A leucine and a histidine, side by side on a surface loop, mark the binding site on this target, an archaemetzincin from an unclassified member of Candidatus Bathyarchaeota. The binder is a 64-residue miniprotein. All structures and binding effects described here come from computation, not experiment.

Target sequence: MIVSVVPVGKVEESILKCVGEALSSAFPRTSYTILGEEVPIPRRAYNPFRRQYRAGLILTRILEVAEALGVDRALGVLDVDIYAPRMNFIFGEAQCPGRAALISLYRLRPEFYGFPRDMRLLKERAVKEAIHEIGHTLGLGHCSNPKCVMAFSLHIGMTDRKHPKFCEACRLEVEKRIREVP

Starting binder: MSELEEALLQSLVNDLDEGIYPYYIEAESIEKDGDTYTVKATLYVVQDGKRKKIEVEKTMTYSN

Co-folded model of the target and the binder:
């Protein structure tokens, strides 16, 4: 499986690299590339009433990027606040199953919550959310094990509690689903 | 966490006003009466750059 890590807007290169390396480690027979050019955030995705971007409109753009590159998956990495219908915010979104996923660093940053800047913690959080969303692109749902990376993260504390690893059941499902990727 | 618990806690998060950002939730109790659930929780939030606790109780109907 080939995953393109796609900067959507400005994103720190070290985070893109950290995410890509973690994806190649978490998923069997998986390699990554980093798209060398920034993809603009679709302006029509912005909701001025919410002061947030609608993730589904950005996800459509990321799917177009995956199709244009001919990669199995594209993971958009953003640094703007995102939402989905009936949700005040989300950390990421993915097609389930599909070729496109995204994560947002905006609410993963410790300073968003009034804590000091911490690049190590930001990278750890980004890795967990990236693995989670790519897991969805393979068709995995949420896991009831709170330590599994496929556990739903309602708030950042849940992200911090879970591991950047699949539980055994989800790992076996990943192995099965990856065999279906050409 | 069960799919039911996720939905109940998500409903609490969705009720938060703009500018109130949860970073941790501690569920105190979930009481069932038929299809009606009463959830008590402490929400740990940031508002105006300051961390604080909000105690909430919400009764909601959940059916699949």
């Amino acid at each position: 499986m080939i995953v393109s890590v796609v900067p959507v807007g400005k994103v720190e290169e070290s985070i893109l690299k950290c995410v890509g390396e973690a994806l190649s480690s978490a998923f069997p027979r998986t390699s990554y590339t980093i798209l060398g050019e920034e993809v603009p955030i679709p302006r029509r995705a912005y909701n001025p009433f919410r002061r947030q971007y609608r993730a589904g409109l950005i996800l459509t753009r990321i799917l177009e990027v995956a199709e244009a590159l001919g990669v199995d998956r594209a993971l958009g990495v953003l640094d703007v606040d995102i939402y989905a219908p009936r949700m005040n915010f989300i950390f990421g979104e993915a097609q389930c199953p599909g070729r496109a996923a995204l994560i947002s660093l905006y609410r993963l940053r410790p300073e968003f919550y009034g804590f000091p800047r911490d690049m190590r913690l930001l990278k750890e959080r980004a890795v967990k959310e990236a693995i989670h969303e790519i897991g969805h692109t393979l068709g995995l749902g949420h896991c009831s094990n709170p330590k599994c990376v496929m556990a739903f993260s309602l708030h950042i504390g849940m992200t911090d509690r879970k591991h950047p690893k699949f539980c055994e059941a989800c790992r076996l499902e990943v192995e099965k689903r990856i065999r279906e990727v050409p | 966490m069960s799919e039911l618990e996720e939905a109940l806690l998500q409903s609490l998060v969705n009720d938060l006003d703009e500018g109130i950002y949860p970073y941790y939730i501690e569920a105190e109790s979930i009481e069932k009466d038929g299809d009606t659930y009463t959830v008590k929780a402490t929400l740990y939030v940031v508002q105006d750059g300051k961390r604080k606790k909000i105690e909430v109780e919400k009764t909601m109907t959940y059916s699949n």

That pair is Leu154 and His155 of the target. The binder's first helix lies against target Met87, Asn88, Phe89, Phe152 and Leu154, while its first strand makes backbone hydrogen bonds with target His155 and Gly157. Side chains from its strands also cover an aromatic patch of target Phe112, Tyr113 and Phe115.

## Mutant 1

The binder receives threonine in place of Asn14, a helix residue that hydrogen-bonds to the backbone of target Arg86 and, through its own backbone, to target Asn88. The mutant is much less likely to bind, by the model, and is set aside. No reliable complex emerges, perhaps because threonine cannot reproduce the reach and geometry of the amide.

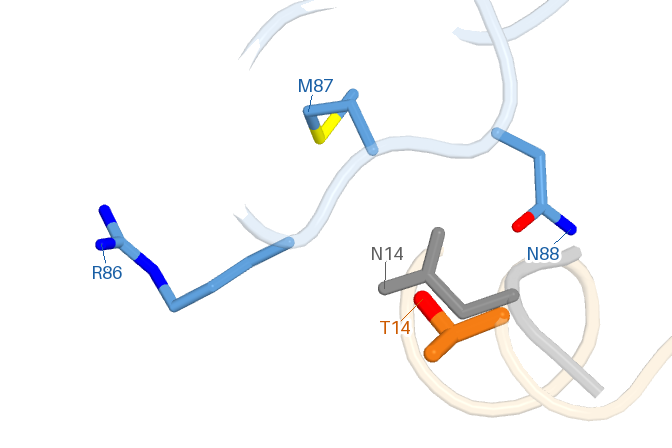
Threonine (orange) in place of binder Asn14 (gray), with target Arg86, Met87 and Asn88 (blue). Here and below, any dashes link polar atoms that lie close in one sampled model; a bond that most other predictions lack is treated as absent in the text.

## Mutant 2

This mutant has isoleucine in place of Val13, arginine in place of Glu18 and leucine in place of Tyr24. On the target, the valine contacts Phe89 and Leu154, the glutamate forms a salt bridge with Arg51, and the tyrosine rests on His155. Predicted binding is essentially unchanged, so the starting design stays. Arg18 reaches target Arg50 and the Phe49 backbone, possibly offsetting the lost salt bridge and reduced packing on Phe89, Leu154 and His155.

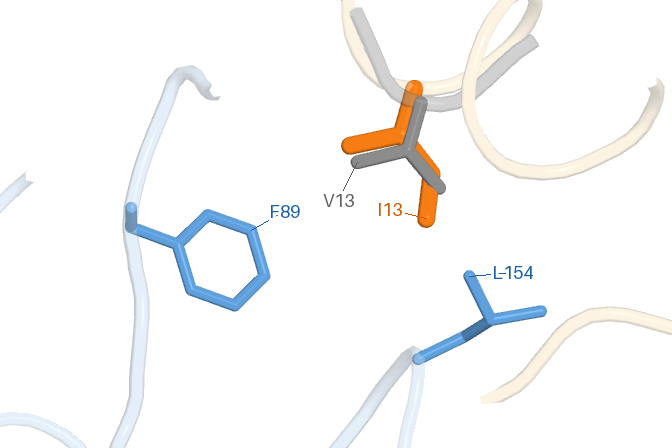
Isoleucine in place of binder Val13, with target Phe89 and Leu154.

## Mutant 3

The first strand takes methionine in place of Ile25, which lies against target Leu154 and His155. The substitution is predicted to stabilize the complex, and this becomes the best design so far. Met25 keeps the Leu154 contact and a backbone hydrogen bond to His155 but no longer packs against the histidine, and binder Leu9 loosens from Leu154. A longer, unbranched chain may fit more comfortably, although the contacts alone do not explain the gain.

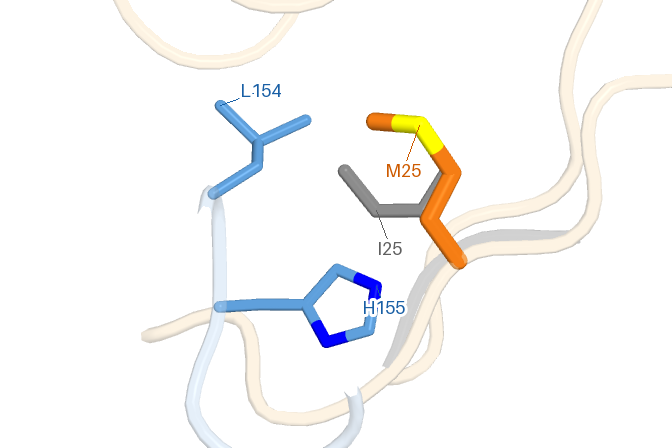
Methionine in place of binder Ile25, with target Leu154 and His155.

## Mutant 4

Serine in place of Asn14 and serine in place of Tyr23 accompany leucine in place of Met25. On the target, the asparagine bonds to the Arg86 and Asn88 backbones, the tyrosine engages Tyr113, His155 and Gly157, and the methionine meets Leu154. The mutant is predicted to bind far more weakly. It has no dependable placement, plausibly because helix and strand lose support together.

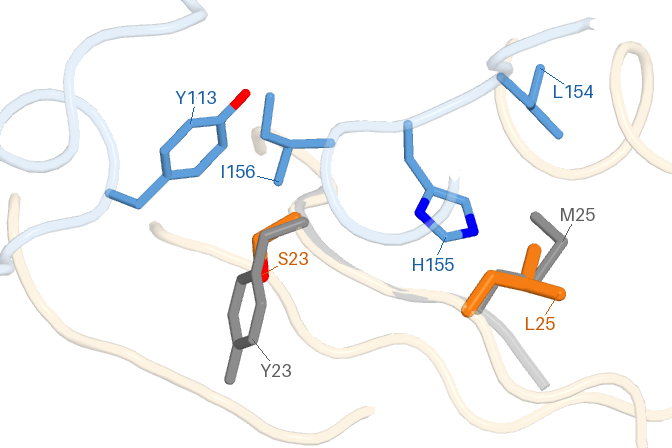
Serine in place of binder Tyr23 and leucine in place of Met25, with target Tyr113, Leu154, His155 and Ile156.

## Mutant 5

The third strand carries threonine in place of the binder's own Arg51, which leans on target Phe115. This is predicted to diminish binding and is not kept. Threonine only grazes the ring, suggesting that arginine's length is needed to span the gap.

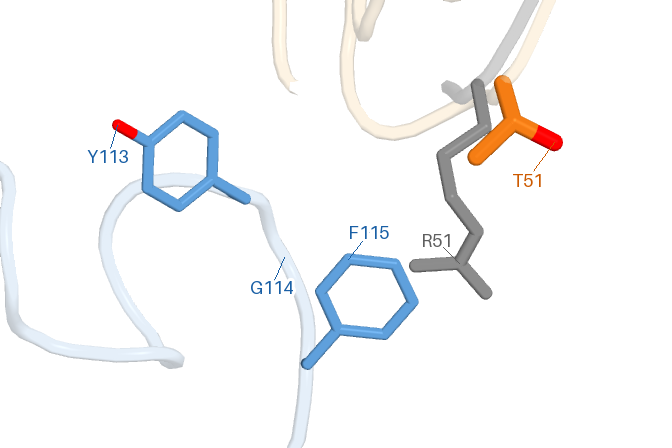
Threonine in place of binder Arg51, with target Tyr113, Gly114 and Phe115.

## Mutant 6

Valine stands in place of Met25, the strand residue touching target Leu154 and His155. The substitution is predicted to destabilize the complex greatly, and no bound arrangement can be trusted. The order of methionine over isoleucine over valine suggests that reach toward Leu154 matters, and that hydrophobicity alone is insufficient.

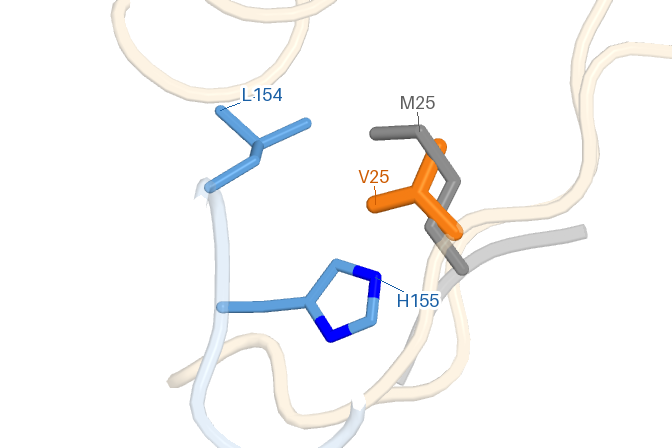
Valine in place of binder Met25, with target Leu154 and His155.

## Mutant 7

The substitutions are glutamine in place of Met1, tryptophan in place of Leu9 and leucine in place of Tyr24. The original residues respectively cover target Phe152 and Met158, brush Leu154 and contact His155. By the model, binding becomes much less likely. The interface is unresolved; crowding by tryptophan or lost nonpolar packing could contribute, but the effects cannot be separated.

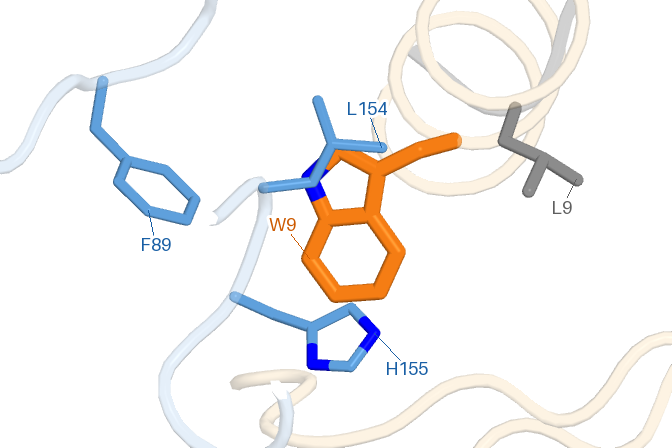
Tryptophan in place of binder Leu9, with target Phe89, Leu154 and His155.

## Mutant 8

Here the binder has isoleucine in place of Met1, proline in place of Asp15 and glutamine in place of Arg51. The methionine sits on target Phe152 and Met158, the aspartate skims Asn88, and the arginine meets Phe115. Much weaker binding is predicted, without a credible docking position. Proline, which lacks a backbone NH, may disturb the helix beside binder Asn14, though it is not tested alone.

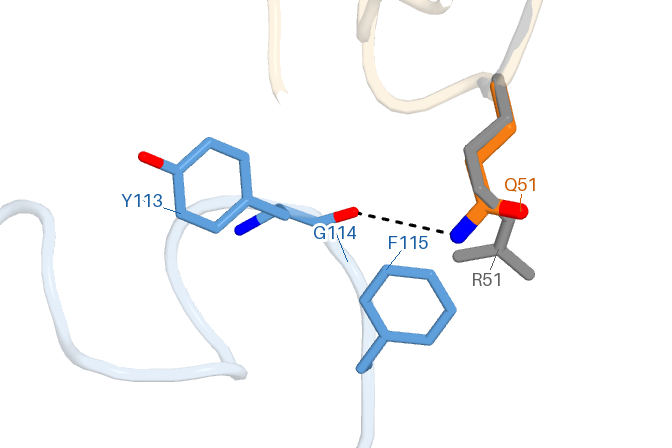
Glutamine in place of binder Arg51, with target Tyr113, Gly114 and Phe115.

## Mutant 9

The helix receives isoleucine in place of Gln10, which lies across target Met87 and Leu154. The mutant is predicted to bind more weakly. Ile10 keeps Met87 but trades Leu154 for Phe152. Binder Met25 also shifts its packing from target Leu154 to His155, and binder Val13 loses its backbone bond to target Asn88. The branched side chain may slightly alter how the helix sits.

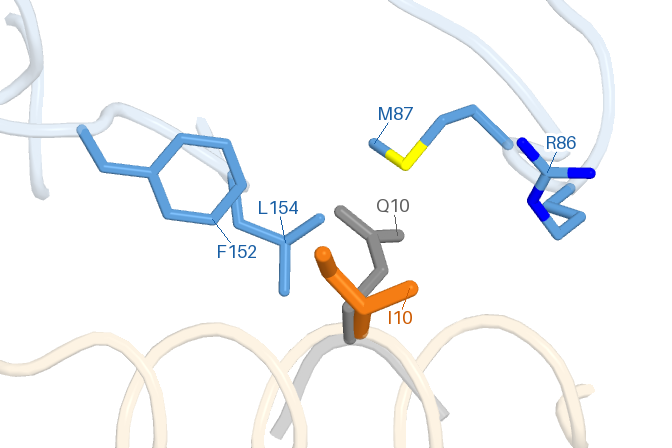
Isoleucine in place of binder Gln10, with target Met87, Phe152 and Leu154.

## Mutant 10

This mutant combines leucine in place of Met1, threonine in place of Pro22 and isoleucine in place of Val46. Their target partners are, in turn, the Phe152 and Met158 pair, Phe89 and Tyr113. The combination is predicted to diminish binding sharply. With no convincing complex to inspect, it is unclear which of these modest changes is responsible.

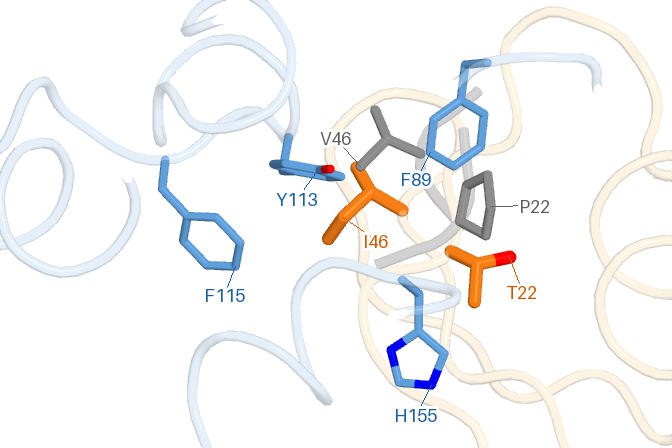
Threonine in place of binder Pro22 and isoleucine in place of Val46, with target Phe89, Tyr113, Phe115 and His155.

## Mutant 11

Methionine in place of Glu6 joins glutamate in place of Gln10 and tryptophan in place of Met25. Glu6 hydrogen-bonds to target His142 and touches Phe152, while the other two share target Leu154. The set is predicted to destabilize the complex severely, leaving the binder's position uncertain. A lost hydrogen bond, a charge near nonpolar surface and an oversized ring are all possible causes.

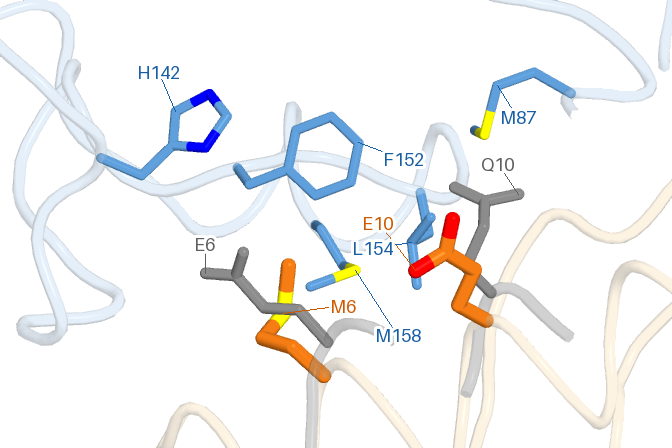
Methionine in place of binder Glu6 and glutamate in place of Gln10, with target Met87, His142, Phe152 and Leu154.

## Mutant 12

The binder takes lysine in place of Glu6, glutamine in place of Glu18 and valine in place of Pro22. Glu6 contacts target His142 and Phe152, the loop residue Glu18 now has no consistent partner, and Pro22 rests on target Phe89. Together the substitutions are predicted to boost binding greatly, and all three join Met25 in the best design so far.

Lys6 preserves both of the glutamate's contacts. Gln18 hydrogen-bonds to the backbone of target Phe49 and Arg50, and Val22 touches target His155 as well as Phe89. Binder Leu9 regains target Leu154, although the backbone of binder Asn14 releases target Asn88. The new amide bonds and the strand-favoring valine may both help, but neither is isolated.

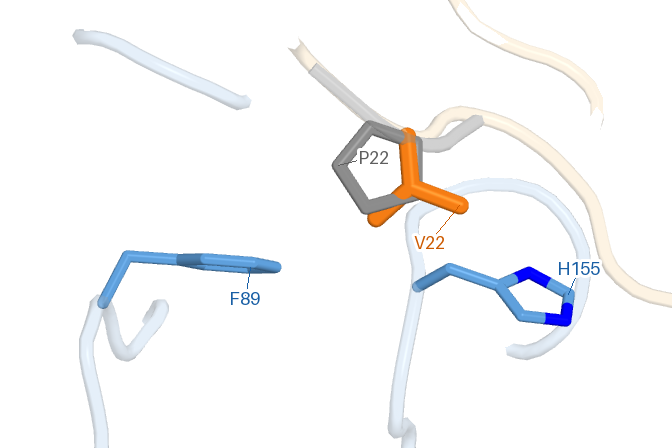
Valine in place of binder Pro22, with target Phe89 and His155.

## Mutant 13

Leucine is introduced in place of Asn14, whose side chain bonds to the backbone of target Arg86 and Asn88. The mutant is far less likely to bind, by the model, and finds no well-defined position. Leucine resembles asparagine in size but its side chain cannot hydrogen-bond, which points to the amide as the important feature.

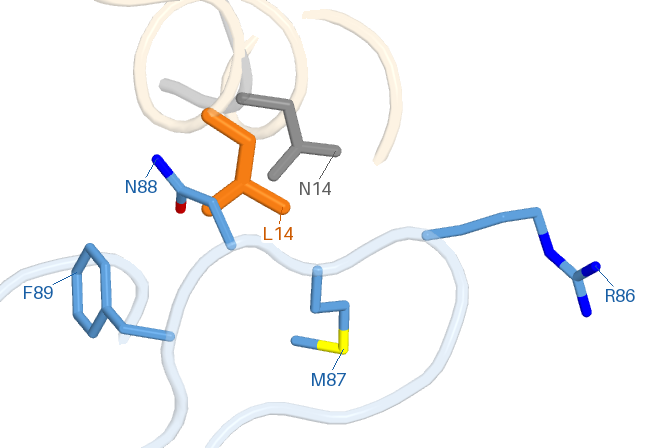
Leucine in place of binder Asn14, overlaid on the earlier design's pose, with target Arg86, Met87, Asn88 and Phe89.

## Mutant 14

This mutant carries glycine in place of Gln10, tyrosine in place of Leu16 and leucine in place of Met25. Gln10 contacts target Met87 and shares Leu154 with binder Met25, whereas Leu16 only brushes target Asn88. It is predicted to bind much more weakly. Gly10 scarcely reaches Leu154, Tyr16 finds no stable partner, and Leu25 retains only its backbone bond to target His155. Uncovering Leu154 probably outweighs new packing around Asn88.

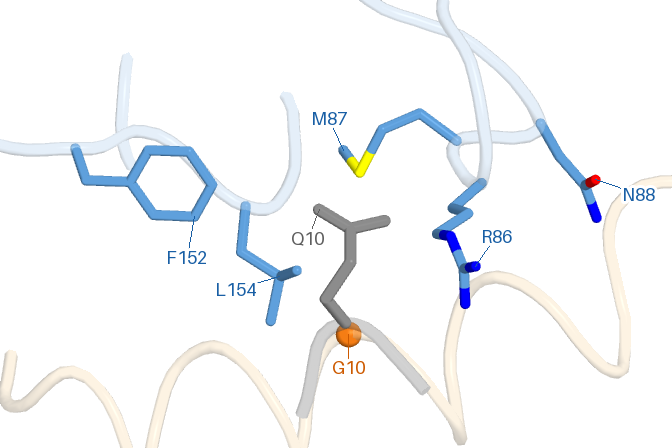
Glycine in place of binder Gln10, with target Met87, Phe152 and Leu154.

## Mutant 15

Threonine in place of Val13 comes with methionine in place of Gln18 and lysine in place of Arg51. On the target, the valine covers Phe89 and Leu154, the glutamine bonds to Phe49 and Arg50, and the arginine engages Phe115 and the Gly114 backbone. These changes are predicted to destabilize the complex strongly. New contacts cannot be assigned, but a hydroxyl in a nonpolar patch and the removal of the amide and guanidinium groups could each be costly.

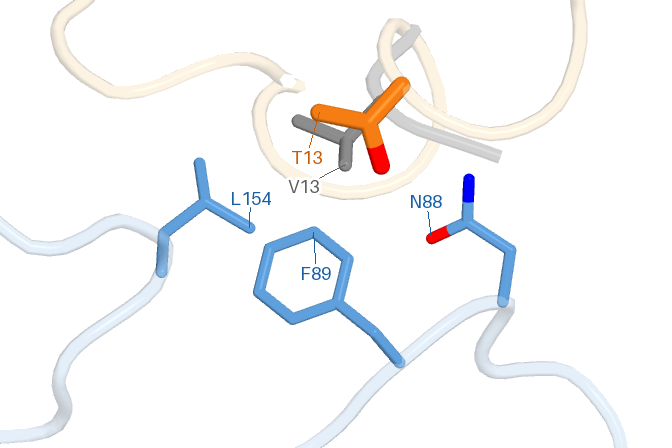
Threonine in place of binder Val13, overlaid on the earlier design's pose, with target Asn88, Phe89 and Leu154.

## Mutant 16

The strands receive leucine in place of Tyr21, glutamate in place of Tyr23 and histidine in place of Arg51. Tyr21 lies on target Arg107 and Phe112, Tyr23 on target Tyr113, and Arg51 on target Phe115. The substitutions are predicted to diminish binding greatly. The binder shifts: Leu21 moves to target Tyr113, Phe115 and Ile156, Glu23 exchanges backbone bonds with target His155 and Gly157 for one with Arg161, and His51 has no lasting contact. The original side chains may jointly hold the strand in position.

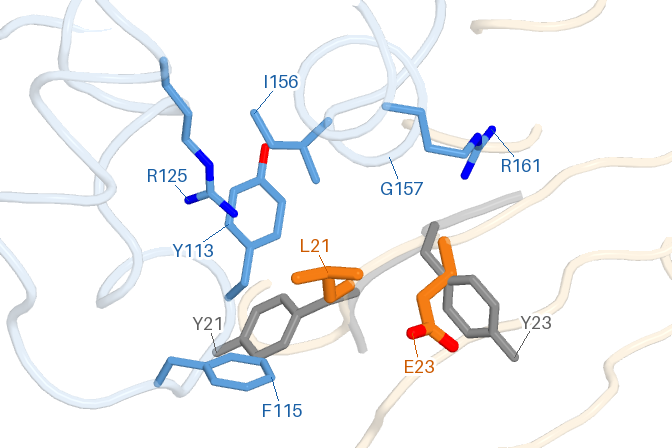
Leucine in place of binder Tyr21 and glutamate in place of Tyr23, with the old binder overlaid on the new pose beside target Tyr113, Phe115, Ile156 and Arg161.

## Mutant 17

Glutamate returns in place of Lys6, with phenylalanine in place of Leu9 and alanine in place of Leu16. Lys6 engages target His142 and Phe152, Leu9 contacts target Leu154, and Leu16 skims target Asn88. Far weaker binding is predicted. Glu6 keeps Phe152 without bonding to His142, Phe9 hardly meets Leu154, and Ala16 has no regular partner. Binder Gln18 also loses its hydrogen bonds, so the cost may be spread across the interface.

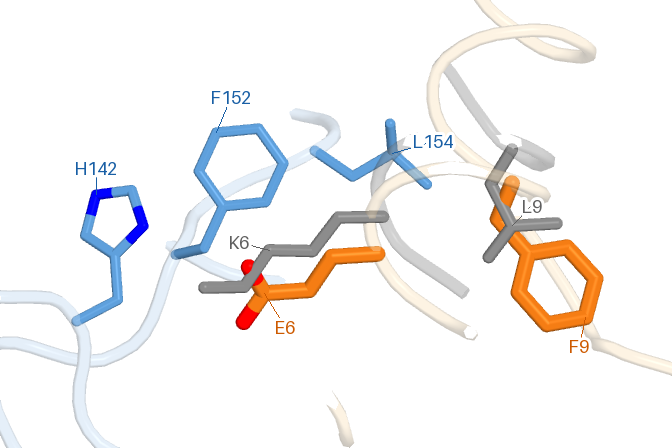
Glutamate in place of binder Lys6 and phenylalanine in place of Leu9, with target His142, Phe152 and Leu154.

## Mutant 18

The binder has threonine in place of Asn14, serine in place of Gln18 and lysine in place of Arg51. All three original side chains bond to target backbone, respectively at Arg86 and Asn88, at Phe49 and Arg50, and at Gly114. By the model, this mutant is much less likely to bind, and its placement is unreliable. Thr14 may suffice to explain this, given its effect alone in the starting design.

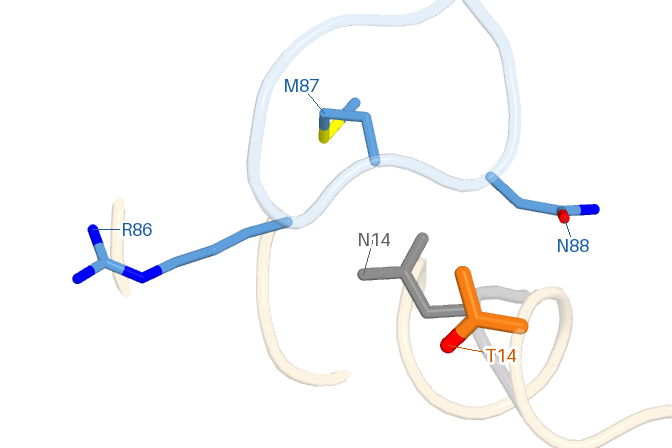
Threonine in place of binder Asn14, with target Arg86, Met87 and Asn88.

## The final design

Mutant 12 is the best overall and is predicted to bind far more tightly than the starting design, with a confidently modelled interface. It carries lysine in place of Glu6, glutamine in place of Glu18, valine in place of Pro22 and methionine in place of Ile25.

Final binder: MSELEKALLQSLVNDLDQGIYVYYMEAESIEKDGDTYTVKATLYVVQDGKRKKIEVEKTMTYSN

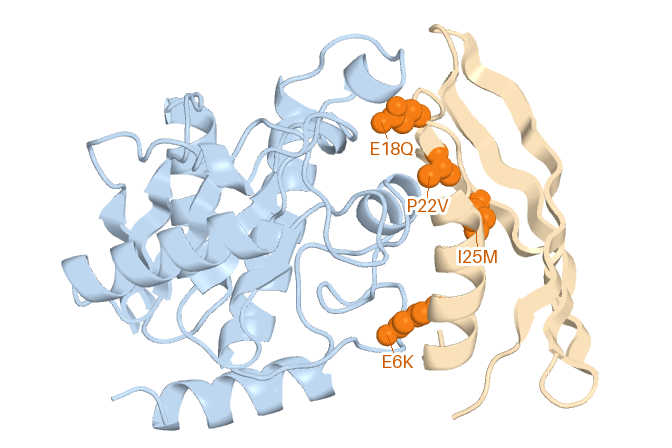
The final complex, with the target pale blue, the binder pale orange and the side chains that differ from the start as orange spheres.

## What the predictions favor

The predictions favor a binder that surrounds target Leu154 with Leu9, Gln10, Val13 and Met25, while the backbone at positions 23 and 25 bonds to the target's His155 to Gly157 segment. Single substitutions give the clearest preferences: an asparagine at 14 to bond with target backbone, a long, flexible methionine at 25, glutamine over isoleucine at 10, and an arginine at 51 that reaches target Phe115. Evidence from combined substitutions, which is less specific, supports lysine at 6, glutamine at 18, valine at 22, and tyrosines at 21 and 23 against the target's aromatic patch.

The predictions disfavor removing the amide at 14, placing short or beta-branched side chains at 10, 25 or 51, and combinations that put bulky rings at 9 or 25. Even chemically similar replacements deserve caution where they alter the reach toward target Leu154 or the hydrogen bonds to target backbone.